Designing a Minibinder Against an OmpA Family Protein from Rhizobiaceae

The site on this target sets a mixed chemical problem. Oily side chains (Phe43, Phe83, Phe88, Ile97 and Leu102) lie close to charged or polar ones (His5, Arg81, Arg86, His104 and Glu106), and a loop running from Arg86 to Asn91 offers its backbone for hydrogen bonding. A binder has to cover the oily parts with matching surface while giving the charged groups suitable partners. The target is an OmpA family protein from Rhizobiaceae, and the sequence used may be a single domain of it.

Target sequence: MASLHLTNYSAGVYQLSSSQRTAIEHFVHTFEDTGLTFVVNGFSSSTADHERNLALSTARAAAVSELLVRLGVANDKIEQRSFGERLFSGNAGDGQITQSVLIHAE

The binder is an 82-residue minibinder. Its first helix lies along the Arg86 to Asn91 loop, while a loop around Leu50 to Tyr56 and the fourth strand, Lys74 to Pro78, cover the rest of the site.

Starting design: DDDYEVEWAAPALREAHGASLERGVANLRRVAREEGYTDFRIASVRVEPLPGSPPYALVIIELVDRRTGRPLAKYPFPIAPN

Predicted starting complex, target first:
Amino acid sequence: MASLHLTNYSAGVYQLSSSQRTAIEHFVHTFEDTGLTFVVNGFSSSTADHERNLALSTARAAAVSELLVRLGVANDKIEQRSFGERLFSGNAGDGQITQSVLIHAE
Amino acid sequence: DDDYEVEWAAPALREAHGASLERGVANLRRVAREEGYTDFRIASVRVEPLPGSPPYALVIIELVDRRTGRPLAKYPFPIAPN
């Protein structure tokens, strides 16, 4: 199993940067045809209300999932999840960890 | 029985992330309830290095049905150092 942590999202941004796309392409190429499932986990900071934070994290995960499909990953090998800010409440706050997507191949 | 064992990939990870993990597990239980899991237990917790993202660590938590032990969900997410 392996993981890719996509960071450096600006606040409110869900669109993939060129560097994020390149990282995803390399990650997919490394694990294509292995039979693994790609679990795409979207996150956001706590700077807005929960509904908006969840929507942003969903959009981030969706953009990554859409790229995985374009790169040839089968839909039934992609699991998309989004958490808004919920996993970070009471923890390190709104640090860079919250503005991210975590892809886990397992 | 709510006890679970944590598999730390290295002692240094435990030193750097122990308190953050406790908070992460509490958040995960709350998230799991919000996602509709009501009769679950944590079957495993693993903490590994998160490649390319020091000083963060990867946490993987598996939930099972409390009564049957049937797998319910697996939650991979990052945690910051303490």

Both the structures and the binding verdicts here are computed, not measured. Whether any of these designs binds in reality is unknown. Each round makes one or more mutations in the running best, which at first is the starting design, and a variant replaces it only if it is predicted to do better.

The first round tries F77K. Phe77 sits on the binder's fourth strand and packs against the target's Phe43 and Leu87. Put simply, F77K is predicted to make this binder stick to the target much less tightly, so the starting design remains the running best. In the model, Lys77 still packs on the target's Leu87 and hydrogen-bonds to its backbone, but the contact with Phe43 is gone, and the binder's Arg23 and Asn27 lose contacts too. The likely reason is that a charged side chain is a poor substitute for an aromatic ring in an oily spot.

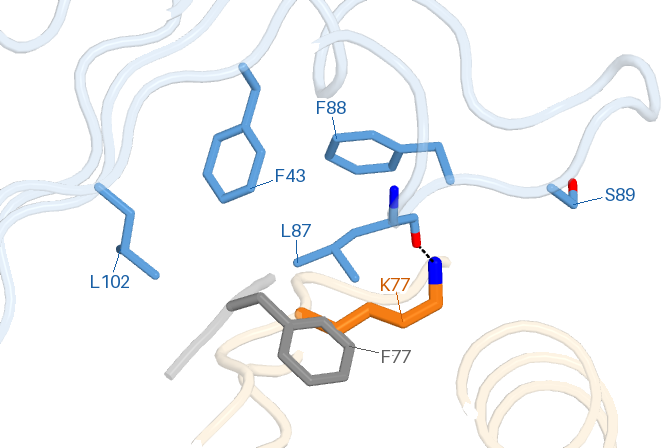
Close-up of F77K, with the old side chain in gray, the new one in orange and target residues, including Phe43 and Leu87, in blue. Here and below, any dashes link polar atoms that lie close in one sampled model; only those that persist from model to model count as bonds in the text.

The next round tries L50A. Leu50 lies in a binder loop and packs on the target's His5. The L50A variant's affinity probably sinks below the running best, which stays as it was. Ala50 makes no steady contact with the target, and the binder's Arg23 also loses its packing on Asn91. Alanine is probably just too small to replace leucine's contact with His5.

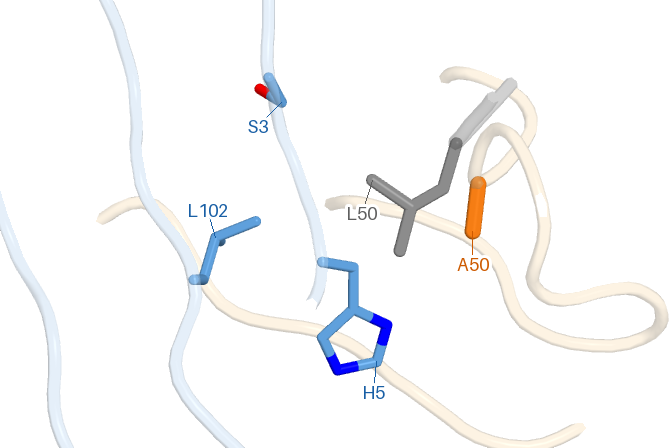
Close-up of L50A, with the target's Ser3, His5 and Leu102.

Now comes P78M, near the end of the fourth strand. Pro78 touches more of the target's oily surface than any of its neighbors, packing on His5, Phe43, Phe88 and Ile97. With P78M, the overall complex seems far more loosely bound in the prediction, and the running best is unchanged. The model does not settle on a trustworthy placement for this variant, so there are no new contacts to interpret. Methionine is nonpolar too, so lost oiliness is an unlikely culprit; proline's compact, rigid ring may simply suit this spot better.

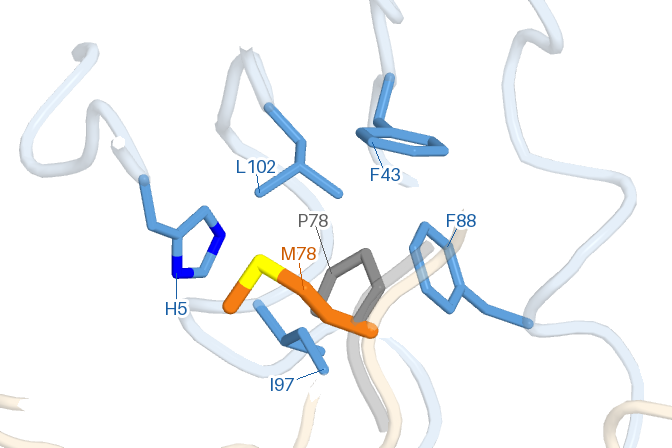
Close-up of P78M, laid onto the earlier design's pose, with the target's His5, Phe43, Phe88 and Ile97.

The following round tries N27Y, on the first helix. Asn27 hydrogen-bonds to the backbone of the target's Leu87 and Ser89 and packs on Leu87. Put simply, N27Y is predicted to make this binder stick to the target much less tightly, and the starting design is kept. Tyr27 packs on Arg86 and Leu87, but both of asparagine's backbone hydrogen bonds disappear, as does the one from the binder's Arg30 to the backbone of Arg86. The extra ring apparently does not repay those lost polar contacts.

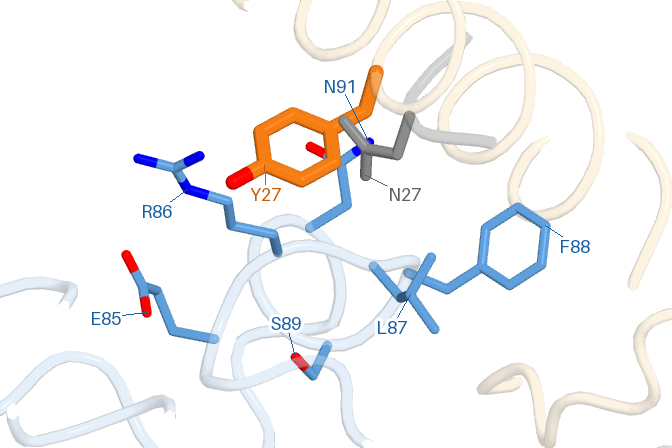
Close-up of N27Y, with the target's Arg86, Leu87 and Ser89 among the residues drawn.

I60Q moves to the binder's third strand, at the edge of the site, where Ile60 comes only marginally within reach of the target's His104. The I60Q variant's affinity probably stays about level with the running best, so the mutation is not carried forward. Gln60 makes similarly slight contact with His104 and with the target's Met1. With so little at stake here before or after, a change from oily to polar probably has little to act on.

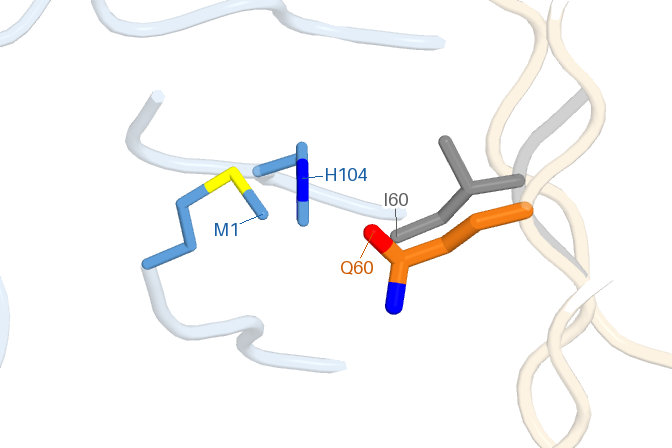
Close-up of I60Q, with the target's Met1 and His104.

Two mutations arrive together in the next round, E34N + Y75K. Glu34, on the first helix, forms a salt bridge with the target's Arg86; Tyr75, on the fourth strand, packs on the target's Phe83. With E34N + Y75K, the overall complex seems much more loosely bound, according to the prediction, and the running best stands. Asn34 has only a faint contact with Arg86, and Lys75 places a positive charge near the target's Arg81, which is also positive. Elsewhere the binder's Arg30 and Phe77 each lose a contact, while Pro78 gains packing on Leu102. Lost attraction and new repulsion both fit the result, but this round cannot divide the blame between the two mutations.

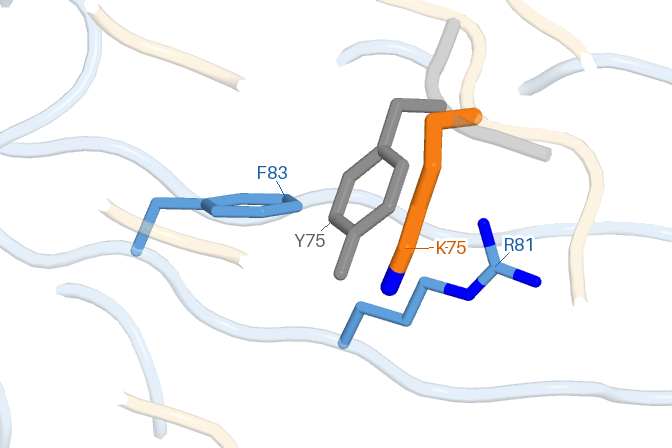
Close-up of Y75K, one of this round's two mutations, with the target's Arg81 and Phe83.

A26V is a small change on the first helix, where Ala26 makes no steady contact with the target. Put simply, A26V is predicted to make this binder stick to the target more tightly, so it is carried forward and the variant becomes the running best. Val26 makes no steady contact either. The contacts therefore do not explain the gain, and its cause stays open.

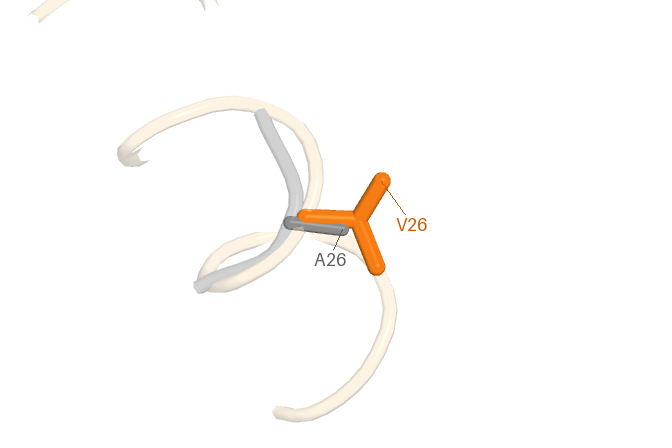
Close-up of A26V, where no target residue is close enough to be drawn.

With Val26 in place, the next round returns to position 77 with F77E. Phe77 again packs on the target's Phe43 and Leu87. The F77E variant's affinity probably sinks far below the running best, which is kept. Yet Glu77 is not short of contacts: it packs on Phe43 and Phe88 and hydrogen-bonds to Ser89 and to the backbone of Phe88 and Ser89. The binder's Arg46 also gains a salt bridge with Glu106, while Asn27, Leu28 and Val31 all lose their packing on Leu87. As with lysine, the likely trouble is a charge where an oily ring had been, and a longer list of contacts does not make up for it.

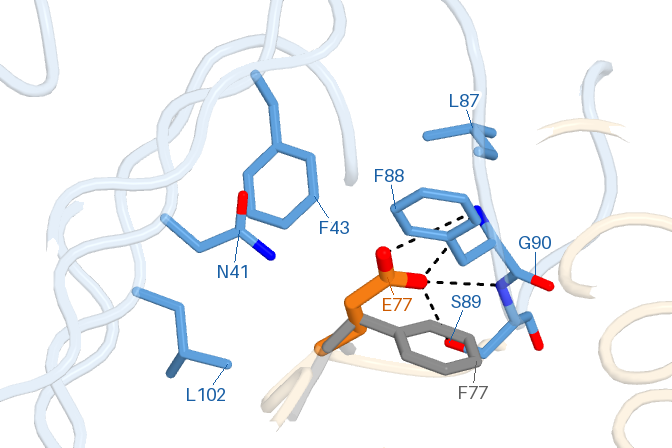
Close-up of F77E, with the target's Phe43, Leu87, Phe88 and Ser89 among the residues drawn.

S53G takes the side chain away from a loop residue. Ser53 hydrogen-bonds to the target's His5 and packs against it. With S53G, the overall complex seems about as tightly bound as before, by prediction, and the running best keeps its serine. Gly53 has no steady contact with the target, so the lost hydrogen bond appears to have been worth little, perhaps because it sits in a polar, easily replaced setting.

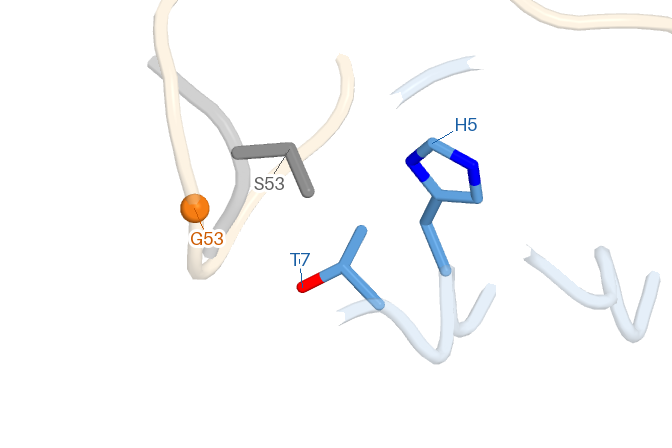
Close-up of S53G, with the target's His5 and Thr7.

L50T revisits the loop leucine that packs on the target's His5. Put simply, L50T is predicted to make this binder stick to the target less tightly, and the running best does not change. Thr50 makes no steady contact with the target, although the binder's Leu58 now packs on Leu102. Threonine, like alanine, is smaller than leucine, and both lose the His5 contact, so side-chain size is a reasonable explanation.

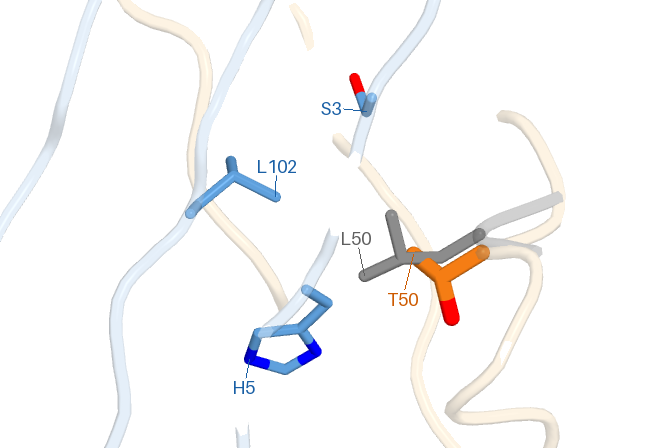
Close-up of L50T, with the target's Ser3, His5 and Leu102.

The next round tries P76K, on the fourth strand. Pro76 packs on the target's His104, and its backbone hydrogen-bonds to Asn41. The P76K variant's affinity probably sinks below the running best, which is retained. Lys76 still packs on His104 and adds a salt bridge with Glu106, but the backbone bond to Asn41 is lost, along with the salt bridge between the binder's Glu35 and the target's Arg86. One attractive charge pair seems not to cover what was given up.

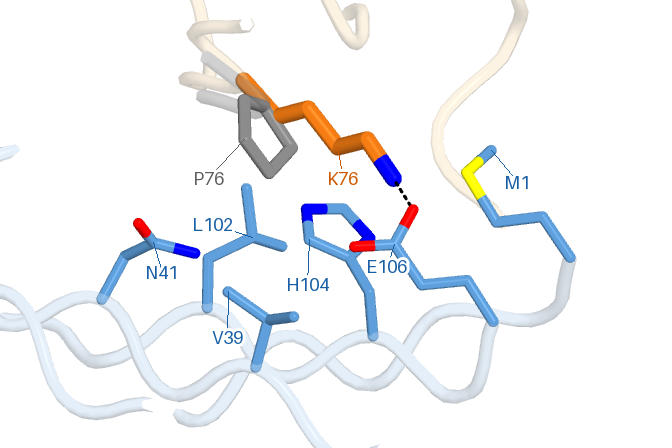
Close-up of P76K, with the target's Asn41, His104 and Glu106 among the residues drawn.

R23N is on the first helix, beside the target's loop. Arg23 packs on Gly90 and hydrogen-bonds to Asn91. With R23N, the overall complex seems about as tightly bound, in the model's estimate, and the running best keeps Arg23. Asn23 hydrogen-bonds to the backbone of Ser89 instead. One polar contact appears to have been exchanged for another of similar worth.

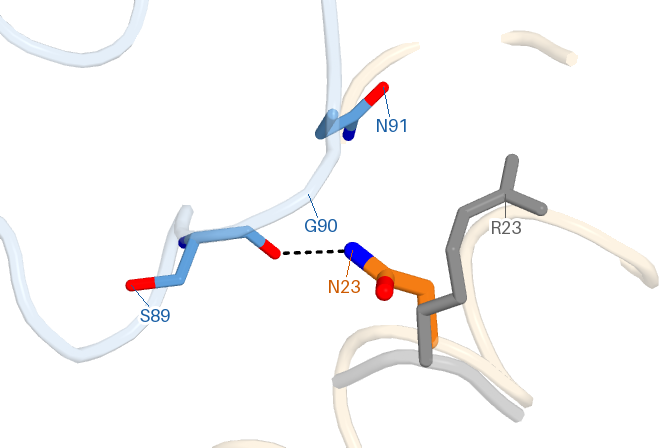
Close-up of R23N, with the target's Ser89, Gly90 and Asn91.

Another pair follows, S20R + P78V. Ser20, on the first helix, only grazes the target's Asn91, while Pro78 packs on His5, Phe43, Phe88 and Ile97. Put simply, S20R + P78V is predicted to make this binder stick to the target much less tightly, so neither mutation is kept. The modelled placement is too uncertain to read contacts from. Position 78 had far more contact to lose, but the round does not separate the two changes.

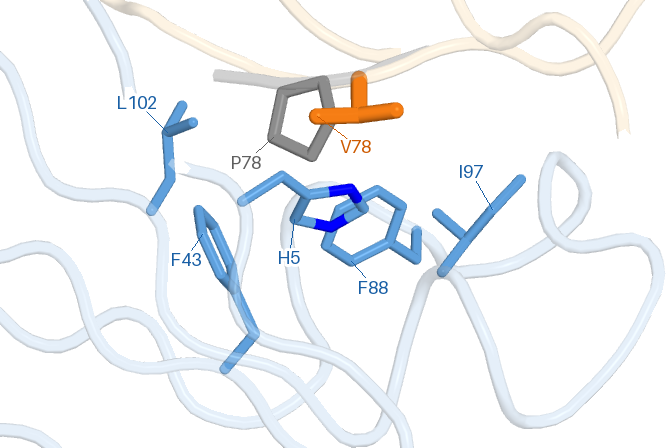
Close-up of P78V, one of this round's two mutations, with the target's His5, Phe43, Phe88 and Ile97.

P78I tests the same strand position by itself, replacing the proline that packs on those four target residues with a larger nonpolar side chain. The P78I variant's affinity probably sinks far below the running best, which is unchanged. Once more the model gives no dependable placement, so the contacts cannot say why. Isoleucine is as oily as one could ask, which again suggests that proline's particular shape matters here.

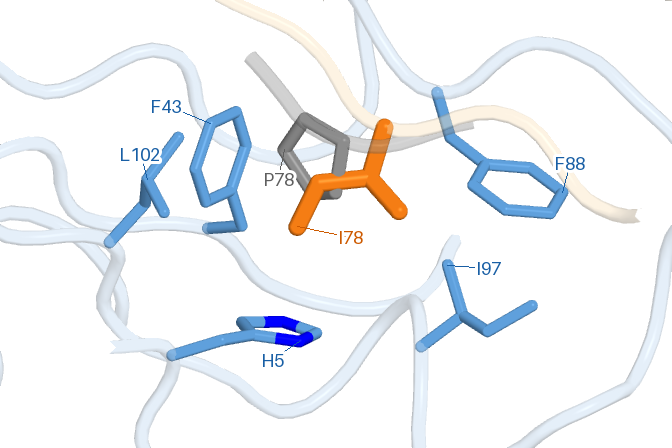
Close-up of P78I, with the target's His5, Phe43, Phe88 and Ile97.

The next round joins two helix mutations, H17F + R23Q. His17 has no steady contact with the target; Arg23 packs on Gly90 and hydrogen-bonds to Asn91. With H17F + R23Q, the overall complex seems more tightly bound, as predicted, and both mutations pass into the new running best. Phe17 still makes no steady contact, Gln23 comes only lightly against Ser89, and the binder's Phe77 loses its packing on Phe43. The visible contacts shrink while the prediction improves, so they do not explain the gain, and neither mutation can claim it alone.

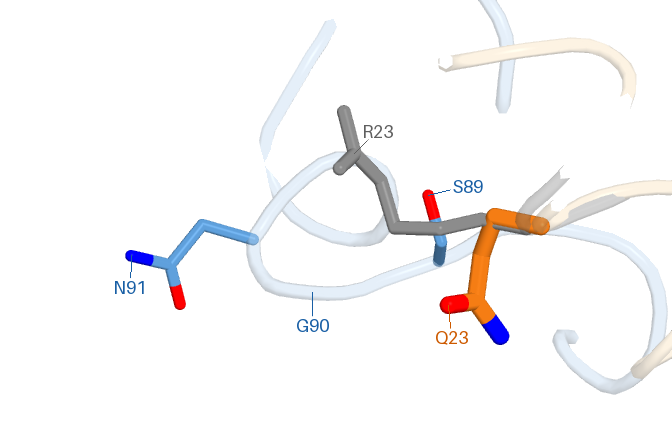
Close-up of R23Q, one of this round's two mutations, with the target's Ser89, Gly90 and Asn91.

P76H comes back to the fourth strand, where Pro76 now packs on the target's His104. Put simply, P76H is predicted to make this binder stick to the target more tightly, and it becomes part of the running best. His76 packs on Val39 and His104 and hydrogen-bonds to Glu106, and the binder's Phe77 regains its packing on Phe43. An aromatic, polar side chain probably suits this spot because it can pack and hydrogen-bond at once.

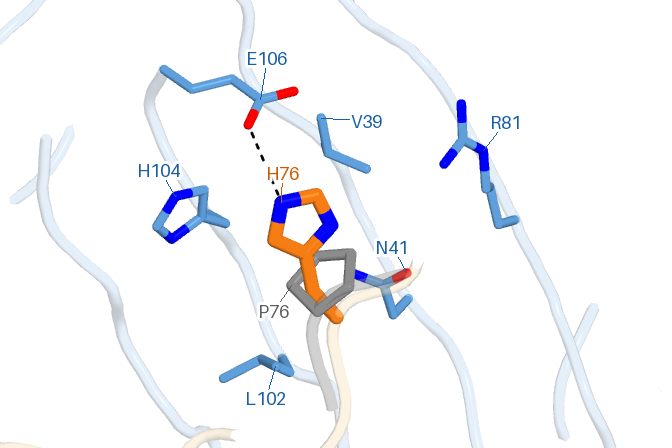
Close-up of P76H, with the target's Val39, His104 and Glu106 among the residues drawn.

The following round pairs L28R + F77V. Leu28, on the first helix, packs on the target's Leu87; Phe77 packs on Phe43 and Leu87. The L28R + F77V variant's affinity probably sinks far below the running best, which remains in place. No reliable placement emerges, so new contacts cannot be described. Both mutations alter oily contacts with Leu87, one by adding charge and the other by reducing size, and their effects cannot be told apart.

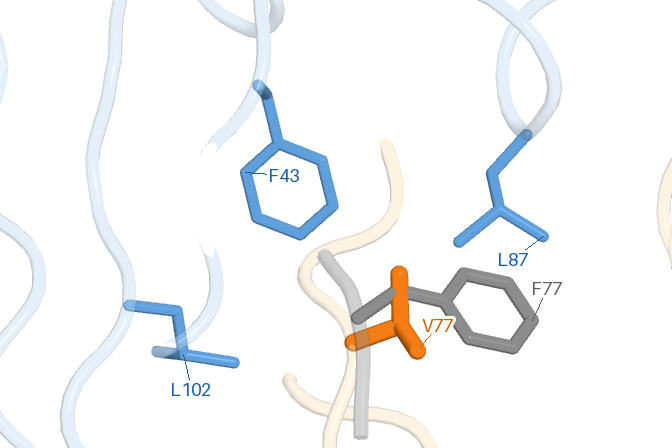
Close-up of F77V, one of this round's two mutations, laid onto the earlier design's pose, with the target's Phe43, Leu87 and Leu102.

E34P returns to the helix residue that forms a salt bridge with the target's Arg86. With E34P, the overall complex seems more loosely bound, again by prediction, and the running best is kept. Pro34 has no steady contact with the target, Asn27 loses its packing on Ser89, and Arg30 loses its hydrogen bond to the backbone of Arg86. Losing the negative charge opposite Arg86 is a likely cause, though proline also fits poorly within helices, which clouds the comparison.

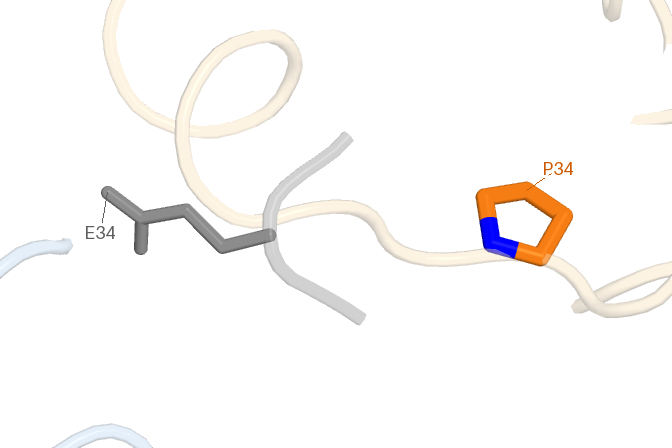
Close-up of E34P, with the old binder laid onto the new pose; no target residue is close enough to be drawn.

The overall best is therefore the design carrying A26V, H17F + R23Q and P76H, and it is predicted to bind far more tightly than the starting design.

Final design: DDDYEVEWAAPALREAFGASLEQGVVNLRRVAREEGYTDFRIASVRVEPLPGSPPYALVIIELVDRRTGRPLAKYHFPIAPN

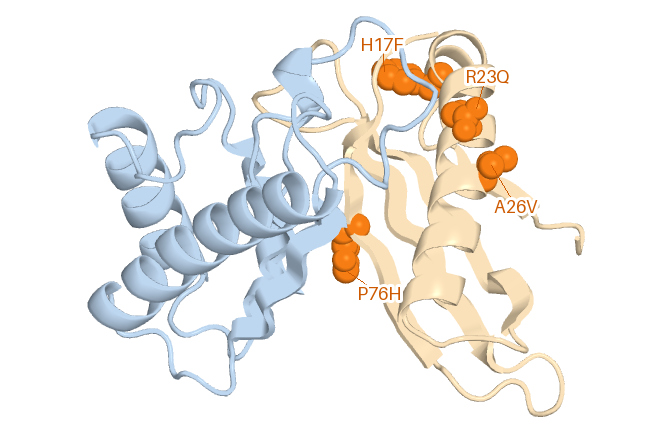
The whole final complex, with the target in pale blue, the binder in pale orange and the side chains that differ from the start as orange spheres.

Taken together, the predictions favor a binder that keeps an oily core on its fourth strand. Position 77 wants a large aromatic side chain against the target's Phe43 and Leu87: lysine and glutamate each cost a great deal alone, and valine did so alongside L28R. Position 78 favors proline against His5, Phe43, Phe88 and Ile97, since even nonpolar replacements fared much worse, though valine was tried only with S20R. Position 76 favors histidine, which reaches Val39, His104 and Glu106; lysine there did worse than proline. In the loop, position 50 favors leucine's bulk over alanine or threonine, while the hydrogen bond from Ser53 seems dispensable.

On the first helix, asparagine at position 27 suits the backbone of Leu87 and Ser89, and tyrosine is best avoided. A negative charge at position 34 suits Arg86, a view supported by proline's loss there and, less clearly, by the paired E34N + Y75K. That pair also advises caution about placing positive charge near Arg81. Position 23 tolerates change, and the gains involving positions 17, 23 and 26 have no explanation in the contacts. Tyr56, Val31, Glu35 and Lys74 also touch the target in the final model, but no round changed them, so their importance remains untested. The broadest lesson is to match the character of each patch, and not to judge a mutation by how many contacts it adds.